# Antibody substitutions at a helical face of Alba

The target is Alba, a DNA/RNA-binding protein from Thermoprotei. Its site spans two helices, a loop following the second, and part of a neighbouring strand.

Target sequence: MSMEESRITIGNKPILDYIVSIAILFNQGVKRIVIRGKGDNISKAVAVYNAIKERMGDAVKLSDVRIGSENRKGKLTSFIEIVIERIM

Starting antibody Fv: VH: QVQLVQSGAEVKKPGASVKVSCKASGYTFTSYSLHWVRQAPGQGLEWMGEIFLRRGRTNYNEKFKSRVTMTRDTSTSTVYMELSSLRSEDTAVYYCARVLNIFYFDLWGQGTTVTVSS VL: DIQMTQSPSSLSASVGDRVTITCRASQGYDKGLAWYQQKPGKAPKLLIYSASRLQTGVPSRFSGSGSGTDFTFTISSLQPEDIATYYCQQWYNDVHTFGQGTKLEIK

Computed backbone of the complex, before any changes:
């Protein structure tokens, strides 16, 4: 596991499960996490970020937000990547 | 110095309320949630609830939900816990504590003894 | 409801002994467990977090292991200053739960 950056792709799991995954990664020394949501999961990716920010406050910095689309098999799918960093 | 400093001991009668304060210093107050944990004499630790300090949302243990209120004052870096309708079984030491990365209490106040006696 | 059961509830051991305390959770997240030491009249002190990670300033004779629902706390060589009550704790579904405690005494 990279100690600099990890990616969490948002799917069908409950929001609290993603929060657990993120917190465990931070406890293991990961410094930066990318929360990725595609299509219908874009709003859920934002909700995961909001839930982390509420619980961890200023211990987490929003360092970047990336938006765009990717073309896969002729289908354009929107995405968001929310980049957060652990502040100590 | 990173610390949580709580208000002094309280003696109350059944049916009264108590409000305990917890002042944080030496770290960024809004970087953590603050929690309250109590311990009755000779007993274990019991989590009462938390307050998220940026927006003030609370999350209470169901056992206390009808009687507990937690508030914060960001200007003084202070959290308050008020427990109403006190009973003798509420006699305990009340600790405030901050949580490390959601899961773990890495810093504790010195405790506040609340005695409820008829 | 999450239940956290520690074993044993009390024990006596000699200086230099290896001490093992277990904690079983009815439900939990993998690596979501912590261990605390509490001396009489004092606030609890975090020793082990994330099941096995040592908190800063905690002696290396303390260790933790386990995953899922079964966790172990070990003191490799018991010292006189380790007289205390030890608690496991976890977060599950926005609730913090402590074990009932293990009182450790020196023979």
């Amino acid at each position: 596991m990279s100690m600099e950056e990890s990616r969490i792709t948002i799917g069908n799991k409950p929001i609290l499960d993603y929060i657990v995954s993120i917190a465990i990664l931070f406890n293991q020394g990961v410094k930066r996490i990318v929360i990725r949501g595609k299509g219908d999961n874009i709003s859920k990716a934002v909700a995961v970020y909001n839930a982390i920010k509420e619980r961890m406050g200023d211990a987490v910095k929003l360092s970047d937000v990336r938006i765009g689309s990717e073309n896969r098999k002729g289908k354009l799918t929107s995405f968001i990547e929310i980049v957060i960093e652990r502040i100590m | 110095q990173v610390q949580l400093v709580q208000s002094g001991a309280e003696v109350k009668k059944p049916g009264a309320s108590v409000k305990v304060s917890c002042k944080a210093s030496g770290y960024t107050f809004t970087s953590y949630s603050l929690h309250w944990v109590r311990q009755a004499p000779g007993q274990g630790l019991e989590w009462m609830g938390e307050i998220f300090l940026r927006r003030g949302r609370t999350n209470y243990n169901e056992k206390f939900k009808s009687r507990v209120t937690m508030t914060r004052d960001t200007s003084t870096s202070t959290v308050y816990m008020e427990l109403s309708s006190l009973r003798s079984e509420d006699t305990a030491v009340y600790y405030c504590a901050r949580v490390l990365n959601i899961f773990y209490f890495d810093l504790w106040g010195q405790g506040t003894t609340v005695t409820v006696s008829s | 409801d999450i239940q956290m059961t520690q074993s044993p509830s009390s024990l006596s051991a000699s200086v230099g002994d290896r001490v093992t305390i277990t904690c079983r959770a009815s439900q939990g997240y993998d690596k979501g467990l912590a261990w605390y030491q509490q001396k009489p009249g004092k606030a609890p002190k975090l020793l082990i977090y994330s099941a096995s990670r040592l908190q800063t300033g905690v002696p290396s004779r303390f260790s933790g292991s386990g995953s899922g629902t079964d966790f172990t706390f070990t003191i490799s060589s018991l010292q006189p200053e380790d007289i205390a009550t030890y608690y496991c704790q976890q977060w599950y579904n926005d609730v913090h739960t402590f074990g009932q405690g293990t009182k450790l005494e020196i023979k």

All structures here are computed, and every statement about binding comes from a prediction for the interface, not from a measurement. Residues are numbered sequentially along each chain, without an antibody numbering scheme. Each variant is made from and compared with the parent, the best design so far.

At the start, heavy CDR1 meets target Asp58 and Ala59 in the loop, and heavy CDR2 faces the charged helix end at target Lys53, Glu54 and Arg55. Heavy CDR3 covers the hydrophobic surface around target Val20, Ala23, Ile24 and Met56, with the light chain along its edges.

## The target loop and the two helices

Heavy S31P/Y32N/S33Y/R57Q lowers predicted affinity. Heavy Ser31 rests against target Asp58 and Ala59 and hydrogen-bonds to the latter's backbone; proline, which has no donor, only grazes the target. Heavy Gln57 gives up the arginine's salt bridge to target Glu54, and heavy Asn32 makes little contact. Target Arg55 gains packing from heavy Tyr33 and a salt bridge from heavy Glu50, apparently too little to cover the losses.

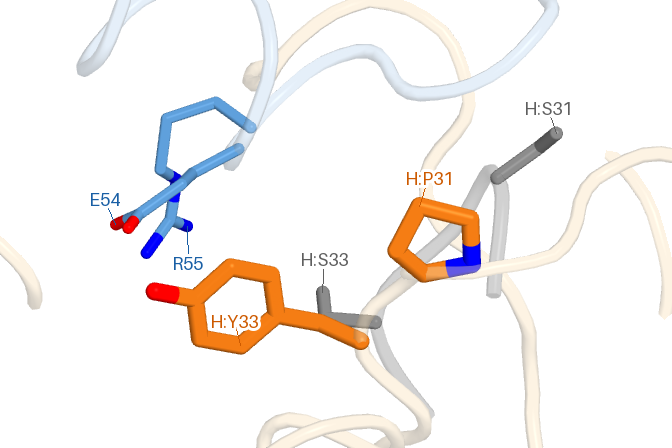
Heavy S31P/S33Y near target Glu54 and Arg55, with the old binder laid onto the new pose, old side chains gray, new ones orange and target residues blue. Each close-up shows one of several predicted models, with close polar atoms joined by dashes; the text follows the consensus of the predictions, so the two can differ.

With heavy I102R/F103V/Y104R and light W91F, predicted affinity is far lower. In the parent, heavy Ile102 sits against target Ala23, Arg55 and Met56, heavy Phe103 covers target Val20, Ala23 and Ile24, heavy Tyr104 meets target Asn27, and light Trp91 lies over target Leu16 and Val20. The variant cannot be placed reliably. Shrinking two aromatics while bringing positive charges to a largely nonpolar surface is a plausible cause.

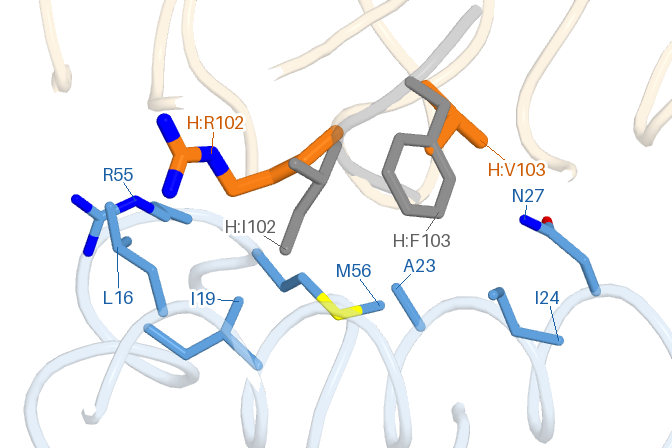
Heavy I102R/F103V laid onto the parent's pose, near target Ala23, Ile24, Arg55 and Met56.

Heavy N101E with light D94N leaves predicted affinity about the same. Heavy Asn101 hydrogen-bonds to target Asn27 and Arg86; glutamate keeps the first bond and forms a salt bridge with the arginine. Meanwhile, light Asn94 reduces a salt bridge with target Arg55 to a hydrogen bond. The two changes may cancel, or both may matter little.

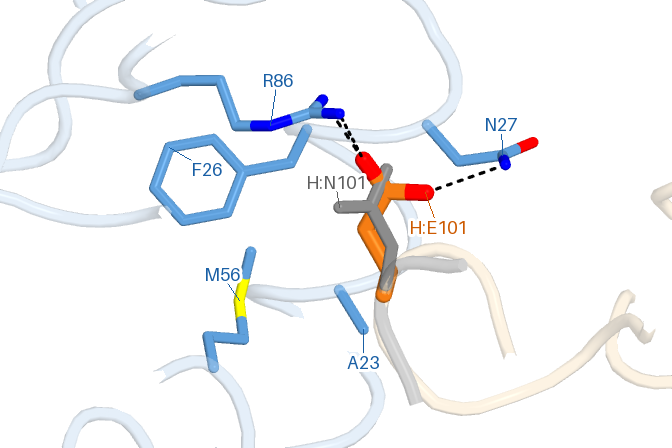
Heavy N101E with target Ala23, Asn27, Met56 and Arg86.

Predicted affinity falls sharply with heavy S31V/I102A, and no dependable binding pose emerges. Valine lacks the hydroxyl that heavy Ser31 offers the target loop, and alanine removes most of the side chain lying between target Ala23 and Arg55. Either loss could be responsible.

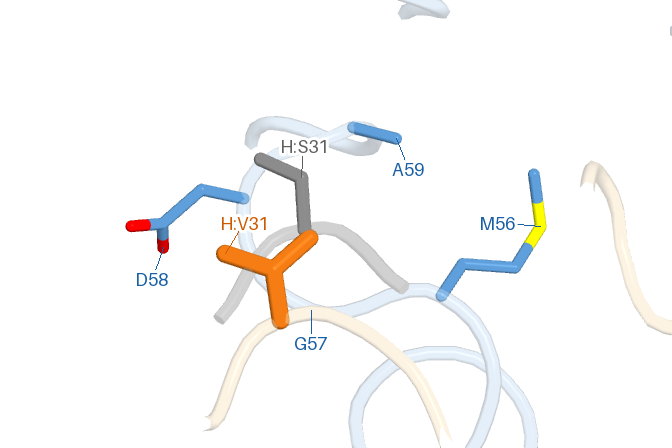
Heavy S31V beside target Gly57, Asp58 and Ala59.

For heavy T30I with light Y49W, predicted affinity is essentially unchanged. Heavy Thr30's hydrogen bonds to target Asp58 disappear, but heavy Thr28 now bonds to that aspartate and heavy Ser31 to the backbone of target Gly57, suggesting that neighbours can compensate. In the framework, light Trp49 leans on target Asn27, which the tyrosine hardly reaches, while heavy Asn101 loses its packing there and its bond to target Arg86.

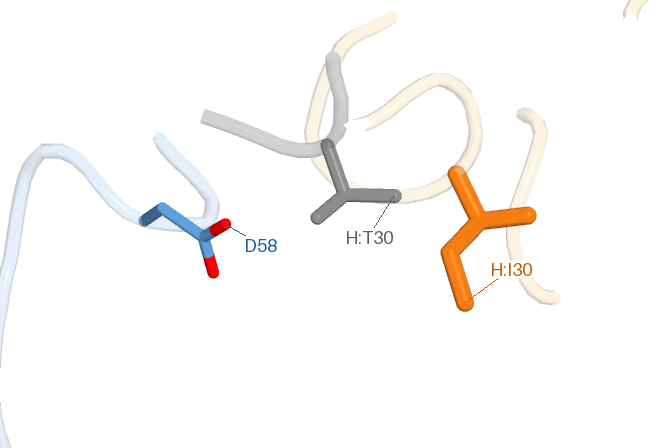
Heavy T30I beside target Asp58.

Heavy T28N/S31N/I102V with light D94N gives much lower predicted affinity. The modelled pose is too uncertain to read new contacts. Light D94N has already appeared in a neutral variant, and heavy Thr28 only brushes target Asp58. Suspicion therefore falls on the larger side chain at heavy 31, against the target loop, or the smaller one at heavy 102, between the helices.

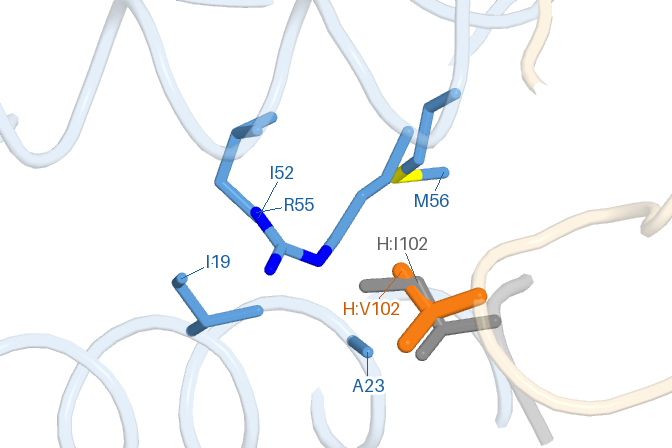
Heavy I102V among target Ile19, Ala23, Arg55 and Met56.

## Around target Asn27

Heavy N101L with light R53K makes no appreciable difference to predicted affinity. Heavy Leu101 exchanges hydrogen bonds to target Asn27 and Arg86 for packing against target Phe26, Asn27 and Met56. Light Lys53 lies against target Gln28, whereas the arginine bonds to the backbone of target Asn27. This partly polar, partly hydrophobic patch seems to accept either chemistry.

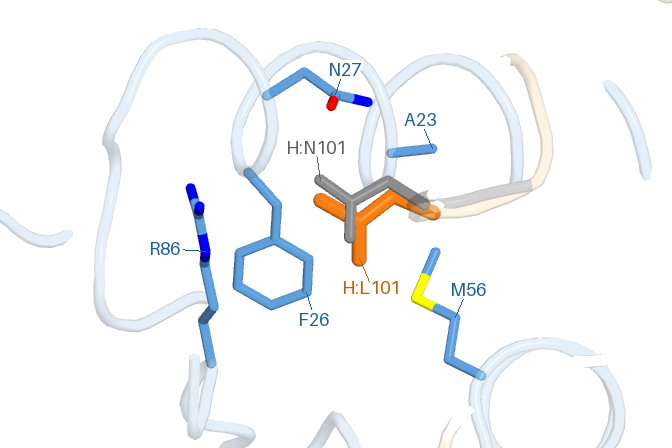
Heavy N101L with target Phe26, Asn27, Met56 and Arg86.

Predicted affinity holds level with heavy Y104W and light Y49R. Heavy Trp104 covers target Asn27 as the tyrosine does, and light Arg49 loses an already faint contact with it. Heavy Ile102 also reaches target Ile19, but the larger ring itself finds no new partner. The starting design remains the parent.

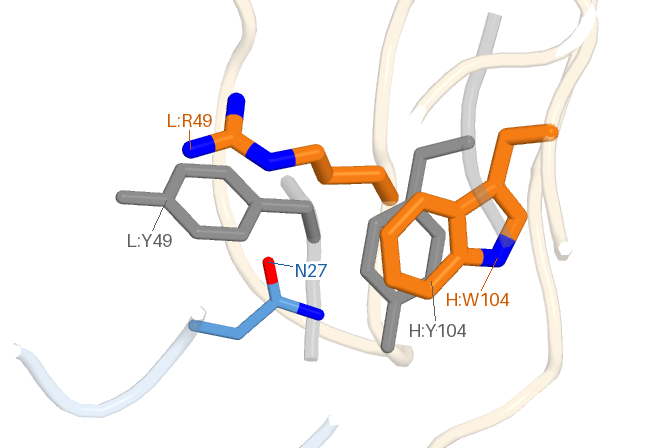
Heavy Y104W and light Y49R around target Asn27.

## The charged helix end and target Arg86

Heavy R54Y with light R53N raises predicted affinity, and this variant becomes the parent. Heavy Arg54 forms a salt bridge with target Asp58 but sits close to the positive target Lys53. Tyrosine packs along target Lys53, Gly57 and Asp58 without that repulsion. Light Asn53 lets go of the target Asn27 backbone, and light Lys31 settles against target Ile24. Charge relief may contribute, though neither substitution is tested alone.

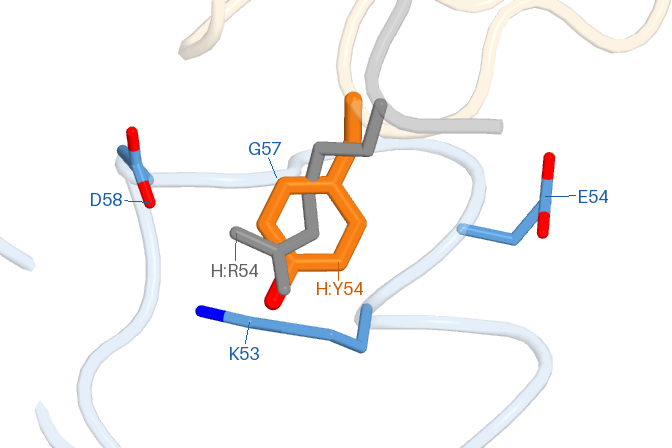
Heavy R54Y against target Lys53, Glu54, Gly57 and Asp58.

With heavy S31N/N101F, predicted affinity drops steeply. Heavy Asn31 bonds to the backbone of target Asp58 and Ala59, and heavy Phe101 spreads over target Ala23, Phe26, Asn27, Met56 and Arg86. These contacts look favorable and do not explain the drop. The cost may lie in losing heavy Asn101's hydrogen bonds, together with heavy Thr30's backbone bond and heavy Tyr54's packing at target Asp58.

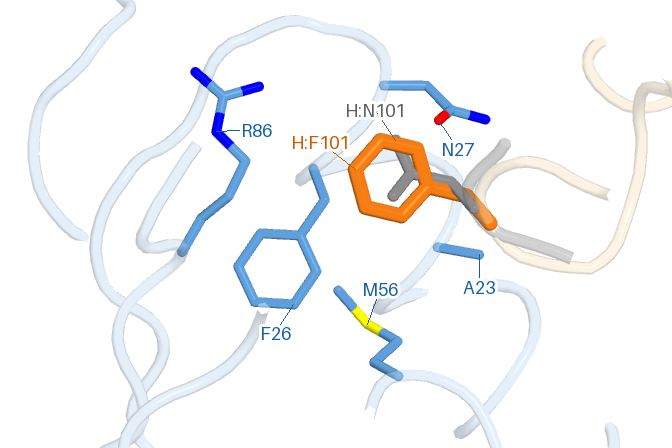
Heavy N101F among target Phe26, Asn27, Met56 and Arg86.

Heavy Y54R/I102L has about the same predicted affinity as the parent. Restoring heavy Arg54 brings back both the salt bridge to target Asp58 and the like charge near target Lys53. Heavy Leu102 keeps isoleucine's contacts with target Ala23 and Arg55 and extends to target Ile19 and Val20. A better hydrophobic fit could be offsetting the arginine's return, or both changes could be neutral. The variant is not carried forward.

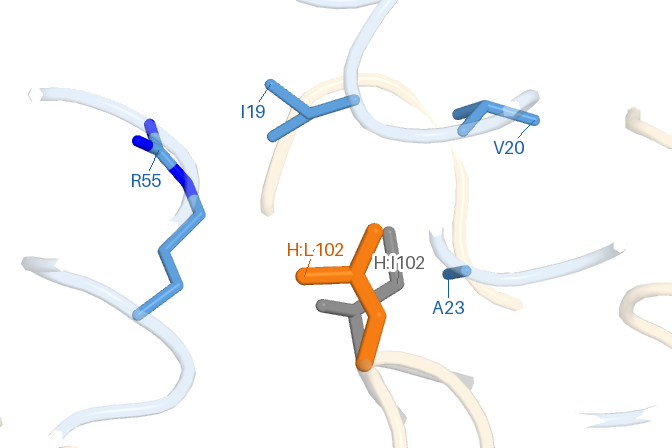
Heavy I102L with target Ile19, Val20, Ala23 and Arg55.

Predicted affinity is far lower for heavy T28Q/T30A/R57Y/N101G. Heavy Ala30 loses the hydrogen bonds to target Asp58, and heavy Gln28 stays too peripheral to replace them. Heavy Tyr57 touches target Glu54 without a salt bridge, and heavy Gly101 has no side chain for target Asn27 or Arg86. Removing several polar anchors together probably accounts for the decline.

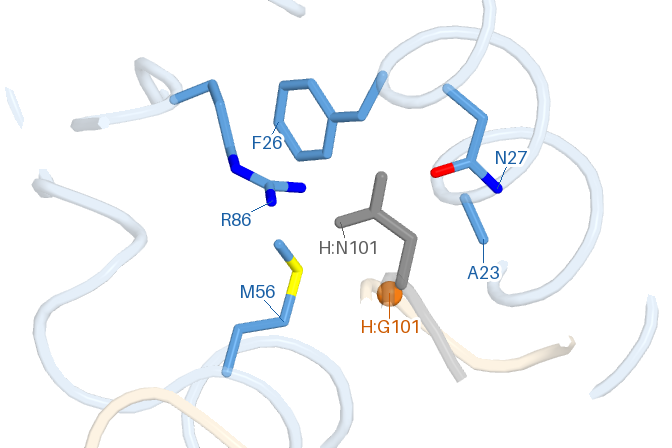
Heavy N101G near target Asn27, Met56 and Arg86.

## The groove between the helices

Heavy F52L/V99L/I102L with light H96P has higher predicted affinity and takes over as parent. Heavy Leu102 again adds target Ile19 and Val20 to its contacts, while heavy Leu52 retains phenylalanine's packing against target Glu54 and Arg55. Heavy Leu99 and light Pro96 make no lasting target contact, so any effect is presumably through loop shape. Heavy Tyr32 now bonds backbone to backbone with target Met56 and packs against it and target Ala59. The gain belongs to the combination.

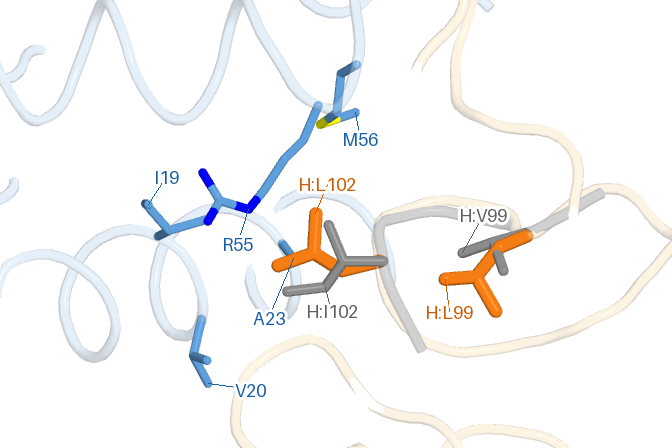
Heavy I102L/V99L with target Ile19, Val20, Ala23 and Arg55.

Heavy Y27T/L102Y brings predicted affinity down. Heavy position 27 has no stable contact before or after. Heavy Tyr102 reaches target Ile52 and bonds to the backbone of target Ala51, but leaves target Val20 and Ala23, and heavy Tyr32 loses its hold on target Met56 and Ala59. The long, polar-tipped ring seems to suit the groove less well than leucine.

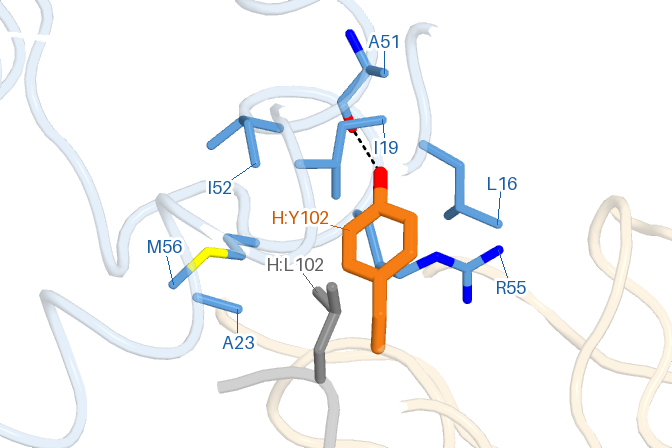
Heavy L102Y among target Ile19, Ala51, Ile52 and Arg55.

## The flanks of the groove

For heavy T30V/Y32P/S33T/R55K, predicted affinity is much lower, and the complex cannot be modelled with confidence. In the parent, heavy Thr30 bonds to target Asp58, and heavy Tyr32 to the backbone of target Met56. Valine removes a hydroxyl, while proline removes a backbone NH and constrains the loop, so heavy CDR1 may no longer fit. Heavy R55K also alters a salt-bridge partner of target Glu54, whereas heavy S33T affects only a marginal contact.

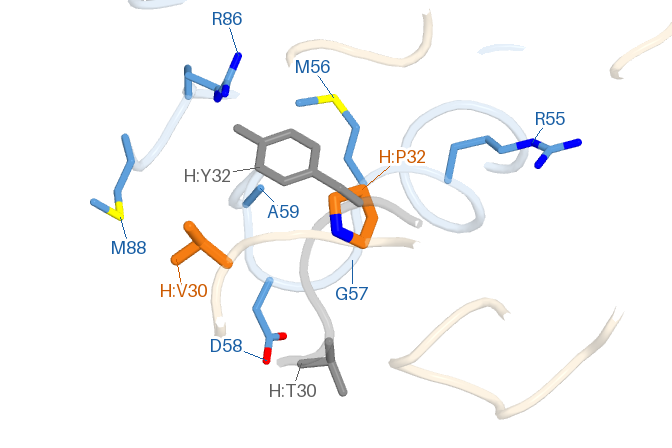
Heavy Y32P/T30V near target Met56, Asp58, Ala59 and Met88.

Heavy T28N/F103Y with light S50Q/D94G lowers predicted affinity substantially. Heavy Tyr103 keeps target Val20 and Ile24 but loses target Ala23, perhaps because its hydroxyl is awkward on that nonpolar surface. Light Gly94 forfeits the salt bridge to target Arg55, although heavy Glu50 forms one. Heavy Asn28 and light Gln50 contribute little direct contact. Heavy CDR1 also loses hydrogen bonds to target Met56 and Asp58, so the cause may be spread across the interface.

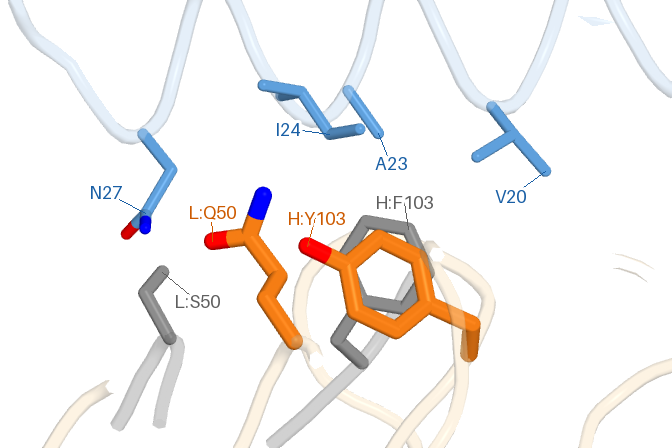
Heavy F103Y and light S50Q with target Val20, Ala23, Ile24 and Asn27.

Predicted affinity rises with heavy Y32H/L53P/L100E and light G32A, making this the new parent. Two leucines without stable target contacts give way to residues that engage: heavy Pro53 nestles against target Arg55, Met56 and Gly57, and heavy Glu100 forms a salt bridge with target Arg86. These gains appear to outweigh heavy His32's fainter contact with target Met56 and the loss of heavy Ser31's bond to target Ala59. Light Ala32 stays clear of the target.

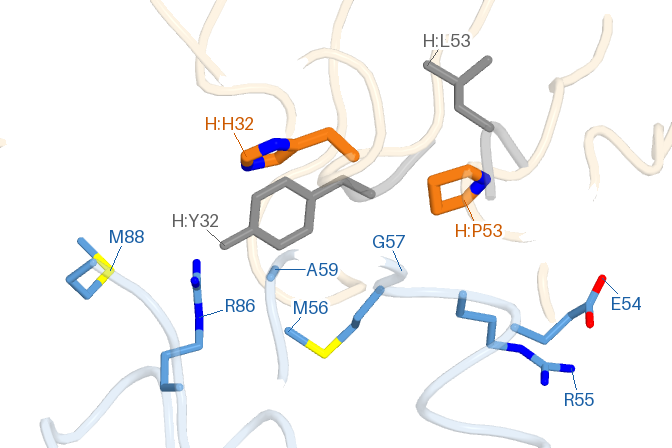
Heavy Y32H/L53P near target Arg55, Met56, Gly57 and Ala59.

With heavy L52Y/N101L and light K31H/P96A, predicted affinity is about level, and the parent stays. Heavy Tyr52 adds target Glu54 to leucine's contact with target Arg55. Heavy Leu101 again trades hydrogen bonds for packing, here on target Phe26, Asn27 and Arg86. Light His31 meets target Ile24 as lysine does, and light position 96 remains off the interface.

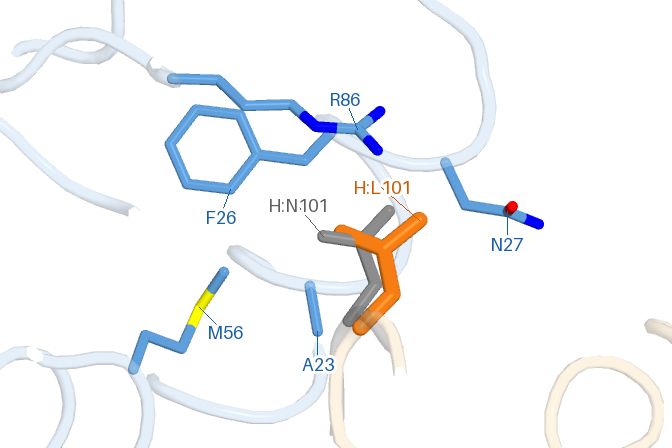
Heavy N101L with target Phe26, Asn27 and Arg86.

## The whole interface

The best design carries heavy Y32H/F52L/L53P/R54Y/V99L/L100E/I102L and light G32A/R53N/H96P. Its interface is confidently modelled, and its predicted affinity is far higher than the starting design's.

Final sequence: VH: QVQLVQSGAEVKKPGASVKVSCKASGYTFTSHSLHWVRQAPGQGLEWMGEILPYRGRTNYNEKFKSRVTMTRDTSTSTVYMELSSLRSEDTAVYYCARLENLFYFDLWGQGTTVTVSS VL: DIQMTQSPSSLSASVGDRVTITCRASQGYDKALAWYQQKPGKAPKLLIYSASNLQTGVPSRFSGSGSGTDFTFTISSLQPEDIATYYCQQWYNDVPTFGQGTKLEIK

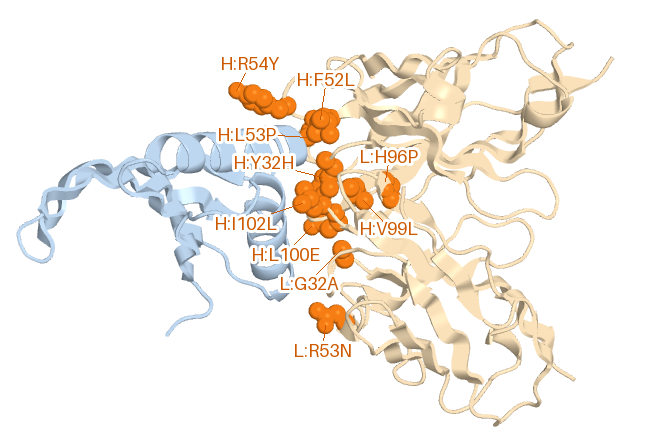
The final complex, with the target pale blue, the binder pale orange and side chains that differ from the start as orange spheres.

Because substitutions always come in groups, preferences at single positions are inferences. The predictions favor a hydrophobic core: leucine or isoleucine at heavy 102 between target Ala23 and Arg55, phenylalanine at heavy 103 over target Val20, Ala23 and Ile24, and light Trp91 beside target Leu16. Heavy 104 accepts tyrosine or tryptophan against target Asn27.

Around that core, they favor small polar residues at heavy 30 and 31 against the target loop, proline and tyrosine at heavy 53 and 54 against the helix end, and acids at heavy 100 and light 94 facing target Arg86 and Arg55, respectively. Heavy 101 tolerates mid-sized asparagine, glutamate or leucine.

The predictions argue against small, charged or aromatic residues at heavy 102, glycine or phenylalanine at heavy 101, and proline at heavy 31 or 32. Every variant that replaces heavy Ser31, Arg57 or Phe103 has lower predicted affinity, even when it gains other contacts.